Design review of a minibinder for a Chitinophagaceae helix-turn-helix protein

The starting design was a helical minibinder of 84 residues that lay with its second and third helices against the target, an HTH cro/C1-type domain-containing protein from Chitinophagaceae. All structures and outcomes here were computed rather than measured, with each effect resting on a prediction model's assessment of the interface.

Target sequence: MPRRKVIRPDIAINRIKGALADSGKTIGELEEHFGVAHSTVSYWVNNKIQPDVYTFYAIAEWLDIDIKDLFHSTKDKKHAAKKP

Starting binder sequence: SKRIERLIKRTERTLRRASSPKDYERVSESAFELLDEEEELDEEEYEEILDFLQEFIRYELNKDFDKAIELLEEFKEILEEIAS

Predicted complex (target, then binder):
Amino acid sequence: MPRRKVIRPDIAINRIKGALADSGKTIGELEEHFGVAHSTVSYWVNNKIQPDVYTFYAIAEWLDIDIKDLFHSTKDKKHAAKKP
Amino acid sequence: SKRIERLIKRTERTLRRASSPKDYERVSESAFELLDEEEELDEEEYEEILDFLQEFIRYELNKDFDKAIELLEEFKEILEEIAS
Repeated sequence: MPRRKVIRPDIAINRIKGALADSGKTIGELEEHFGVAHSTVSYWVNNKIQPDVYTFYAIAEWLDIDIKDLFHSTKDKKHAAKKP
Repeated sequence: SKRIERLIKRTERTLRRASSPKDYERVSESAFELLDEEEELDEEEYEEILDFLQEFIRYELNKDFDKAIELLEEFKEILEEIAS
């Protein structure tokens, strides 16, 4: 059976971990706020999966920050990882 | 593997008698444990489980448990194929 592939760039897209630290919040507080498993947040902050855009918005509201601060700049190539 | 079989049983239990959001959260956590600990998954199998998790968590957060159940039925079939 053919299967549909999801294309995931091999780069760090979100900076949720940095935004939490900048706001004085912990990963545990994020878990409690959204009612999600610890591993869900761990995979988000390590860029193994991404929350949907509505969840990004909710995180930014909860942290009282601009939503763009949850992302690395696409104009700053220092954070891009390349595959061999 | 025994981890895949345990996750199949967890998924079946949830399909039969999920009564709270925590029942769905337990499936997510078990799937993450499989991704972290099972060295015998090939890349394709790993990505299939990761694709499930990304979509399933979206339905959990949106409280769309009818869709989450539909996805769990597909997930059970995926796991059974991996275990075969």

On the binder's second helix, Glu25 hydrogen-bonded to the backbone of target Ala37, and Phe32 spread across target Ser39, Thr40, Tyr43 and Ile49. Binder Leu35 and Asp36 both met target Tyr43, the aspartate through a hydrogen bond. On the third helix, Glu47 and Asp51 formed salt bridges with target Arg8, while Leu50 lay against target Arg8, Tyr43 and Ile49. Farther along, binder Ile57 touched target Thr40, binder Arg58 rested on target Asp52, and binder Leu61 sat against target Val36, Trp44 and Thr55.

The first variant changed binder Glu29 to Met and Arg58 to Val, and was predicted to bind far worse than the start. Glu29, on the second helix, had only grazed target Ala37 and His38, while Arg58 had leaned on target Asp52. Both swaps put a nonpolar side chain in place of a charged one, which may have suited these polar surroundings poorly. The model could not place the variant with confidence, however, and neither swap could be blamed alone.

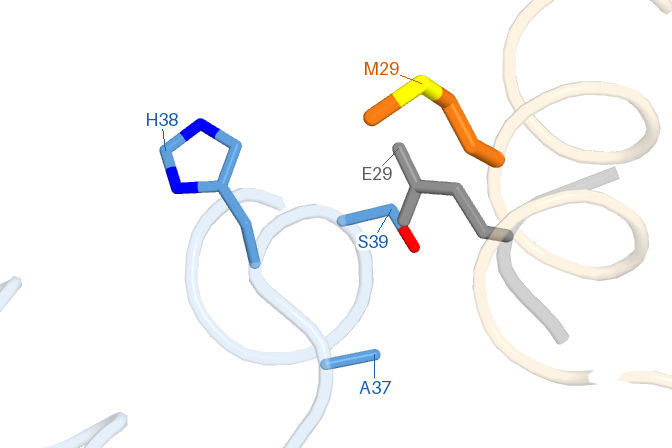
Binder Glu29 to Met is shown near target Ala37, His38 and Ser39, with the old side chain in gray, the new one in orange and the target's residues in blue. These views use one predicted model apiece and draw its polar contacts as dashes; the description keeps to bonds found in a majority of the models.

Binder Arg58 to Asn, made alone, improved predicted binding greatly and became the running best. Despite their opposite charges, the arginine had lain against target Asp52 without forming a salt bridge. Asparagine kept that contact and added a hydrogen bond to the aspartate's backbone, while binder Asn62, a turn farther along, gained its own hydrogen bond to the same residue. A short amide probably fitted this target loop better than a long, flexible cation. The gain came even though binder Glu25 lost touch with target Ala37, and binder Ile57 with target Thr40.

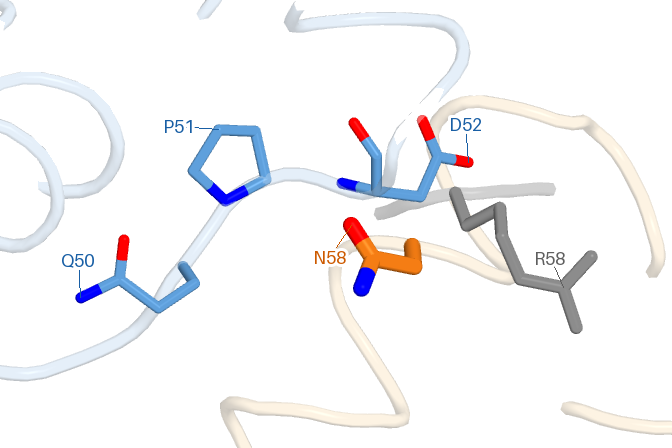
Binder Arg58 to Asn is shown beside target Gln50, Pro51 and Asp52.

Swapping binder Asp42 to Thr left predicted binding essentially unchanged. The position lay in the loop between the second and third helices, and neither side chain made lasting contact with the target. The swap was not kept.

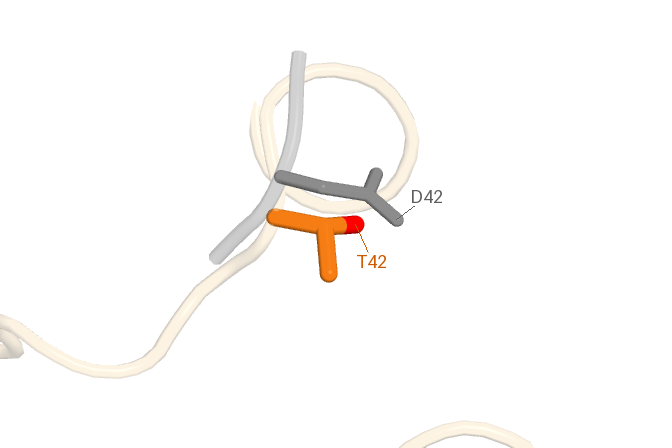
Binder Asp42 to Thr is shown, with no target residue near enough to be drawn.

A variant combining binder Glu29 to Asn with Gln54 to Leu ranked far lower than the running best. Glu29 had merely brushed target Ala37 and Ser39, but Gln54, on the third helix, had packed against target Ile49 and hydrogen-bonded to the backbone of target Gln50. Leucine has no polar group to make that bond, which offered a plausible cause. No reliable bound arrangement emerged, and a part for Asn29 could not be excluded.

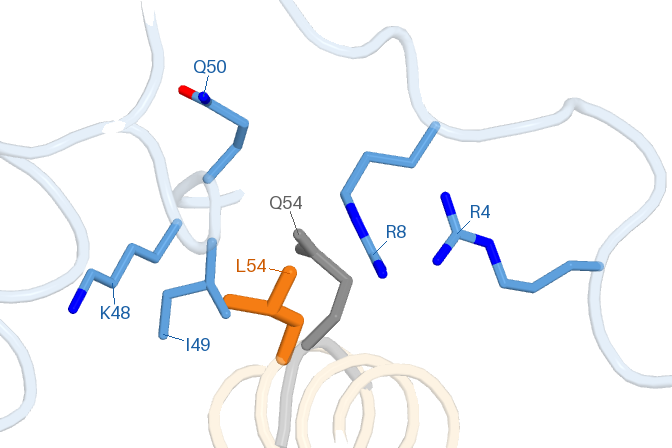
Binder Gln54 to Leu is laid onto the earlier design's pose, among target Arg4, Arg8, Lys48, Ile49 and Gln50.

Binder Leu35 to Gln together with Glu47 to Gln was predicted to impair binding. Gln35 still lay on target Tyr43, as the leucine had, but the neutral Gln47 hardly reached target Arg8, where the glutamate had formed a salt bridge. Binder Leu50 also slipped away from target Arg8 and Ile49, although binder Gln54 gained contact with target Gln50. The missing charge pair was the likelier cause, but the swaps were not separated, and both were dropped.

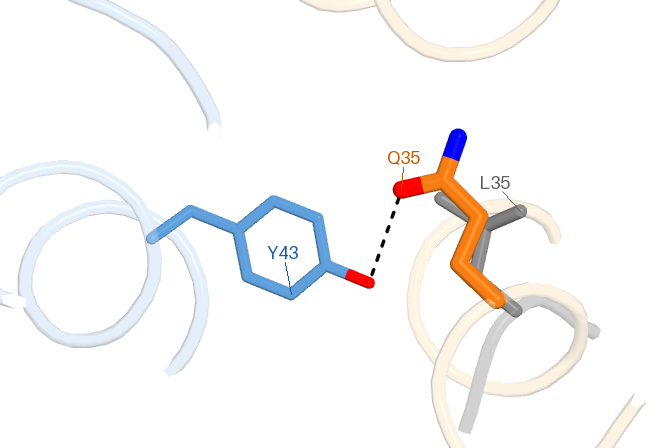
Binder Leu35 to Gln is shown next to target Tyr43.

Changing binder Asp36 to Met and Leu61 to Val was strongly disfavored by the calculation. Asp36 had hydrogen-bonded to target Tyr43, and Leu61 had rested against target Trp44. Methionine is a poor hydrogen-bond partner, and valine is shorter than leucine and less at home in a helix, so the pair may have loosened two separate parts of the interface. The prediction gave no trustworthy pose in which to check this.

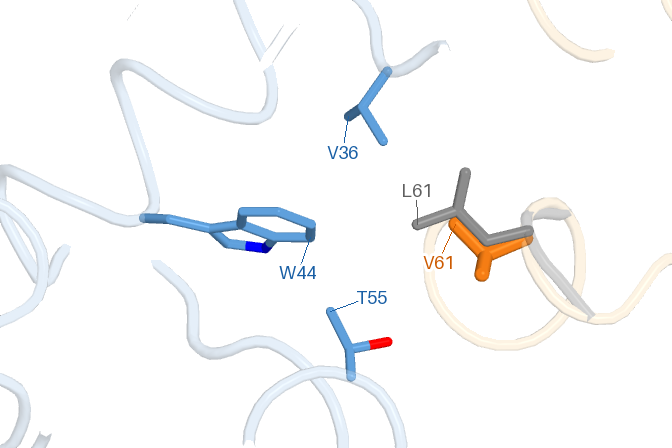
Binder Leu61 to Val is laid onto the earlier design's pose, near target Val36, Trp44 and Thr55.

The next variant carried binder Lys2 to Arg, Leu15 to Ile and Leu71 to Val, and it was predicted to bind better. The first two positions were on the first helix and the other on the fourth, and none held a steady contact with the target before or after. Elsewhere, binder Gln54 gained packing on target Gln50, binder Asn58 bonded to that residue's backbone, and binder Ile57 returned to target Thr40. These conservative swaps may have adjusted how the helices sat together, but the contacts did not show how, or which swap mattered. All three went into the new running best.

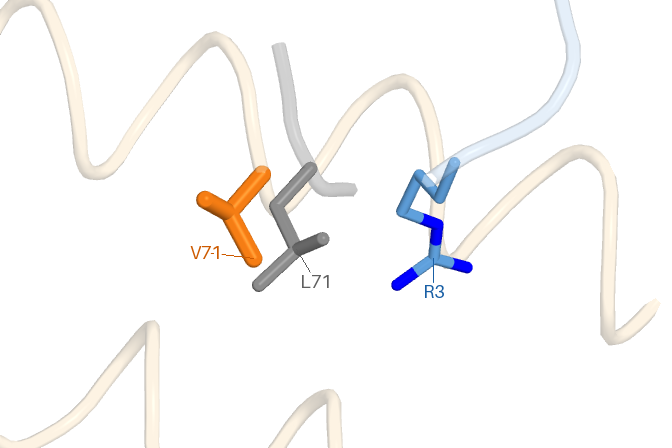
Binder Leu71 to Val is shown with target Arg3.

With binder Gln54 to Phe as its only swap, a variant ranked far lower. Glutamine had touched target Ile49 and Gln50 and hydrogen-bonded to the latter's backbone, whereas the ring kept only the packing on Gln50. Together with the earlier leucine variant, this suggested that the position needed a side chain able to satisfy the backbone of the target's loop, and that hydrophobic bulk was no substitute.

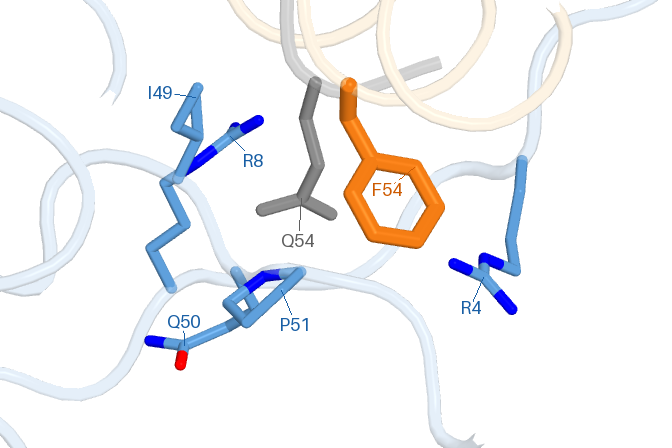
Binder Gln54 to Phe is shown among target Arg4, Arg8, Ile49, Gln50 and Pro51.

Predicted binding was sharply reduced by binder Glu29 to His combined with Asn62 to Asp. In the running best, Glu29 had hydrogen-bonded to target Ser39, and histidine found no steady partner. Asn62 had bonded to target Asp52, and its replacement set one negative charge close to another. Binder Asn58 also lost its hold on target Gln50 and Pro51. Repulsion could have pushed this end of the third helix off the loop, though the histidine may have shared the blame.

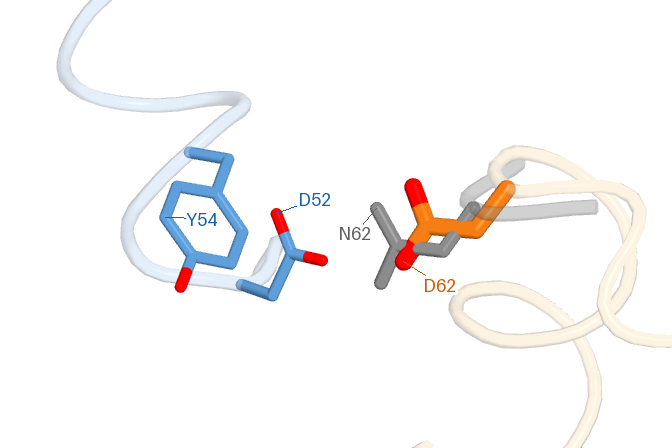
Binder Asn62 to Asp is shown near target Asp52 and Tyr54.

Binder Leu35 to Phe and Ile57 to Phe, tried together, were predicted to make binding much worse. Leu35 had lain on target Tyr43 and Ile57 on target Thr40, a turn apart on the same target helix. Two large nonpolar rings may have been more than that surface could accommodate, but this remained a guess because the placement of the variant was uncertain.

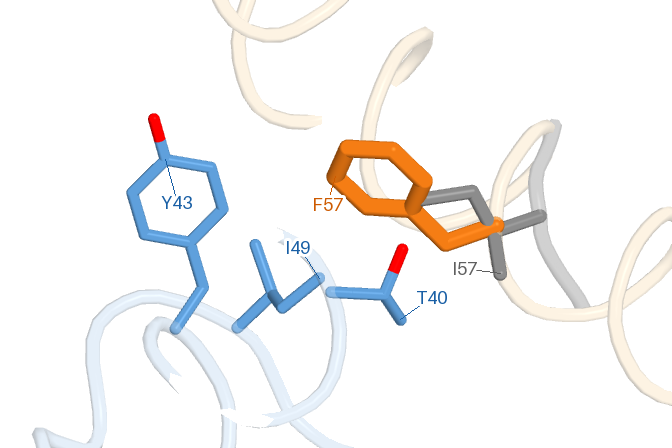
Binder Ile57 to Phe is shown with target Thr40, Tyr43 and Ile49.

Pairing binder Phe32 to Ile with Leu35 to His was favored by the calculation, and the variant became the running best. The smaller Ile32 kept target Ser39 and Tyr43 but gave up target Thr40 and Ile49. His35 packed on target Tyr43 as leucine had and added a hydrogen bond to it. Binder Asp36 and Leu53 also gained packing on that tyrosine, while binder Glu29 lost its bond to target Ser39. Tyrosine offers both a flat ring and a hydroxyl, and the pair seemed to let the binder use both more fully. Neither swap was tested alone, so the credit belonged to the combination.

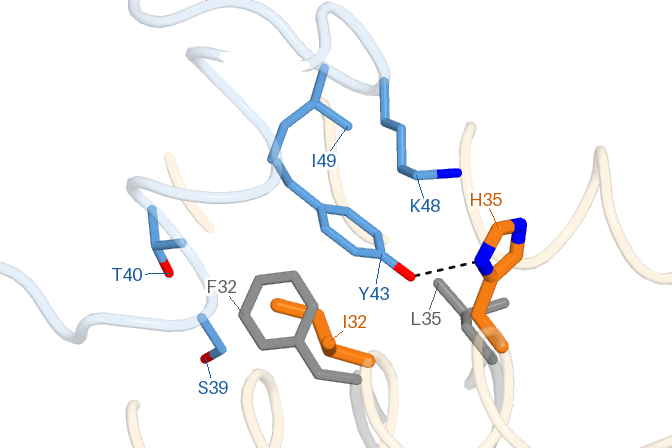
Binder Phe32 to Ile and Leu35 to His are shown against target Ser39, Thr40, Tyr43, Lys48 and Ile49.

The single swap of binder Leu50 to Trp was predicted to impair binding severely. Leucine had formed part of the cluster around target Tyr43, and with tryptophan the model settled on no dependable complex. The much larger indole probably did not fit beside the tyrosine.

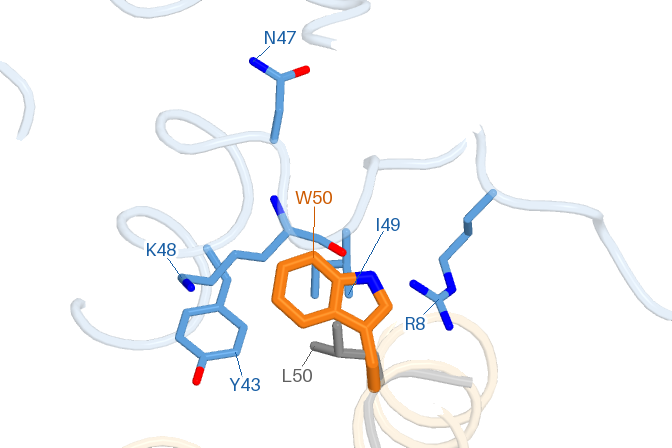
Binder Leu50 to Trp is laid onto the earlier design's pose, near target Arg8, Tyr43, Asn47, Lys48 and Ile49.

A variant with binder Glu29 to Asp, Glu60 to Ser and Ser84 to Ala ranked level with the running best. The shorter acid at position 29 traded packing on target Ala37 for a hydrogen bond to target Ser39. Position 60 on the third helix and position 84 at the chain's end stayed out of steady contact. None of the swaps was carried forward.

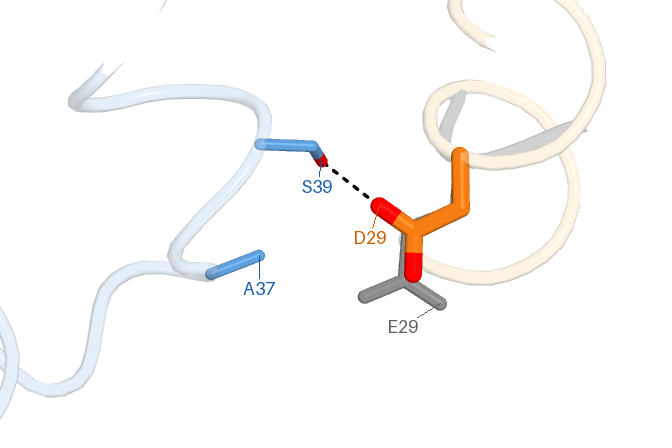
Binder Glu29 to Asp is shown beside target Ala37 and Ser39.

Binder Ile32 to Leu, Glu55 to Asn and Leu61 to Lys together were predicted to bind far worse. Leu32 touched the same target residues as isoleucine, and position 55 only skimmed the target's N-terminal stretch in either form. Lys61 left target Val36 and Trp44 and bonded to target Thr55 instead. Binder Asp36 and Leu53 came away from target Tyr43, while binder Asp51 and Gln54 picked up target Val6. This looked like a shift of the binder, plausibly from putting a charge at a hydrophobic patch, although Lys61 was not isolated.

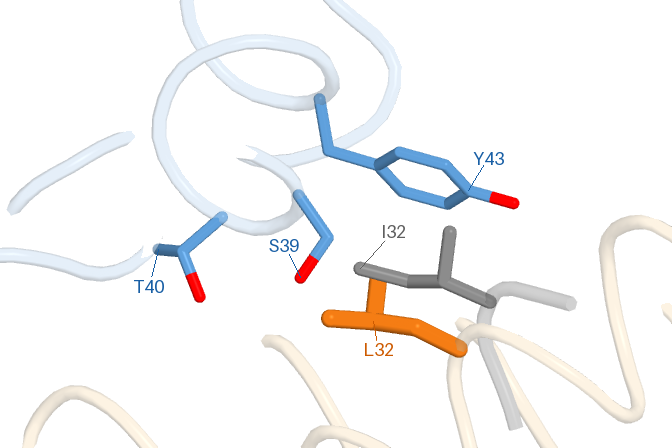
Binder Ile32 to Leu is shown with target Ser39, Thr40 and Tyr43.

On its own, binder Glu29 to Asp left predicted binding about the same. It again exchanged contact with target Ala37 for a hydrogen bond to target Ser39. The new bond brought no net benefit, perhaps because water competes well for such partners at the edge of an interface. Glutamate stayed.

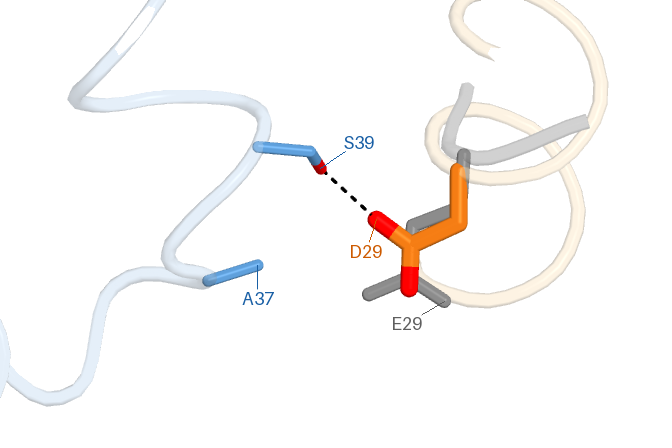
Binder Glu29 to Asp, as a lone swap, is shown near target Ala37 and Ser39.

Binder Glu29 to Asp with Glu48 to Asp was neither favored nor disfavored. Asp29 made the same bond to target Ser39. Position 48, although next to the salt-bridging Glu47 on the third helix, had no stable target partner with either acid. The running best stood.

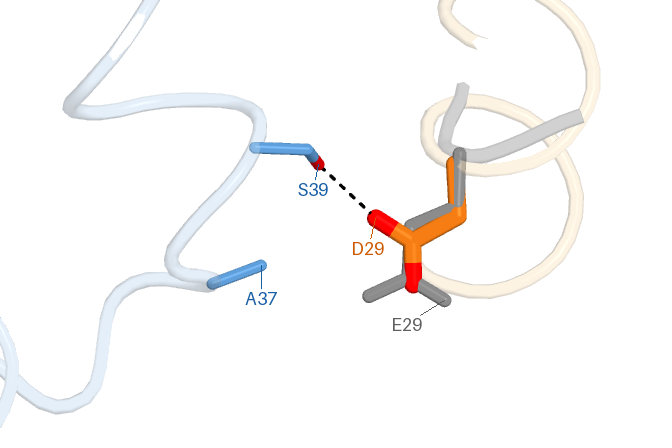
Binder Glu29 to Asp, from the variant that also carried Asp48, is shown with target Ala37 and Ser39.

Combining binder Asp42 to Thr with Tyr59 to Leu made no real difference to the ranking. The loop position again stayed clear of the target, and so did position 59, despite following Asn58 on the third helix. Neither swap was retained.

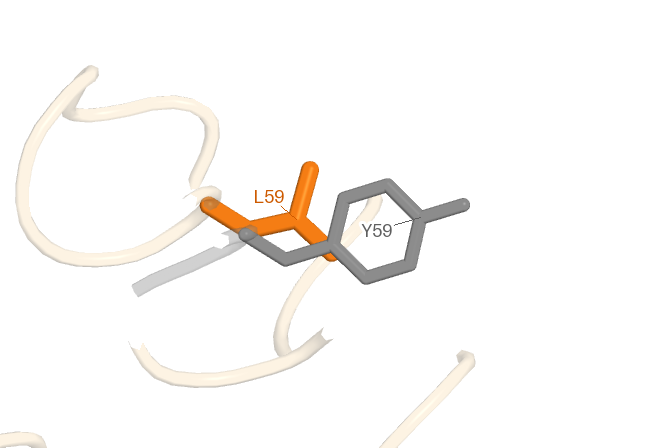
Binder Tyr59 to Leu is shown, with no target residue within drawing range.

A variant with binder Asp51 to Glu and Glu70 to Trp ranked lower. Asp51 had formed a salt bridge with target Arg8, but the longer glutamate lost it and only grazed target Arg3 and Lys5. Position 70, on the fourth helix, made no steady contact either way, and binder Leu53 gained a contact with target Ile49. Since position 51 kept its charge, the reach of the acid appeared to matter, though an indirect effect of the tryptophan remained possible.

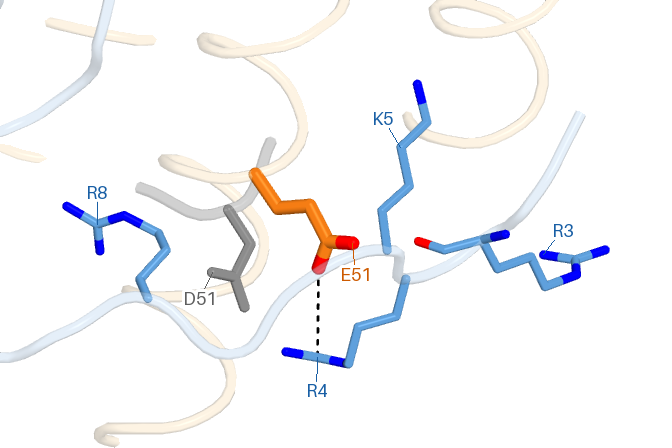
Binder Asp51 to Glu is shown among target Arg3, Arg4, Lys5 and Arg8.

The best design overall was therefore the one reached with Phe32 to Ile and Leu35 to His, which also carried Arg58 to Asn, Lys2 to Arg, Leu15 to Ile and Leu71 to Val. It was predicted to bind far better than the start, and its interface was modelled with confidence.

Final binder sequence: SRRIERLIKRTERTIRRASSPKDYERVSESAIELHDEEEELDEEEYEEILDFLQEFINYELNKDFDKAIEVLEEFKEILEEIAS

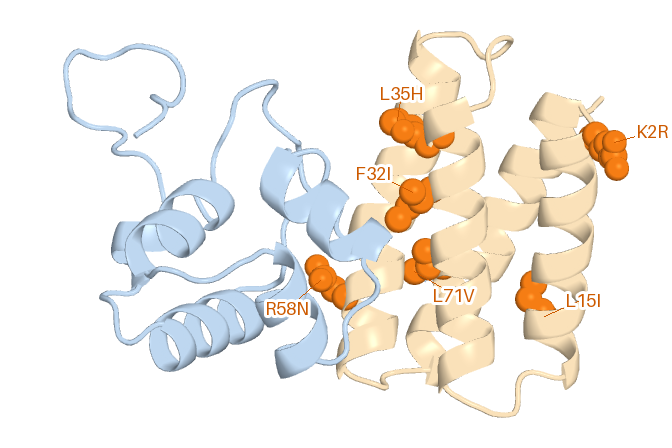
The whole final complex is shown with the target in pale blue, the binder in pale orange and the side chains that differ from the start as orange spheres.

Taken together, the predictions favored a binder that surrounded target Tyr43 with medium-sized hydrophobic side chains at binder positions 32, 50 and 53, and with hydrogen-bond partners, histidine and aspartate, at 35 and 36. Along the target's loop from Ile49 to Asp52 they favored neutral amides, namely binder Gln54, Asn58 and Asn62, with the clearest single gain coming from Asn58. Target Arg8 was best served by binder Glu47 and Asp51, and the patch of target Val36, Thr40 and Trp44 by the aliphatic binder residues Ile57 and Leu61. Either acid was tolerated at binder position 29.

The clearest things to avoid were tryptophan at binder position 50 and phenylalanine at 54, each strongly disfavored alone. On the weaker evidence of combined swaps, the predictions also argued against an acid facing target Asp52, a shorter or charged residue at binder position 61, phenylalanines at both 35 and 57, and any change that broke a salt bridge to target Arg8.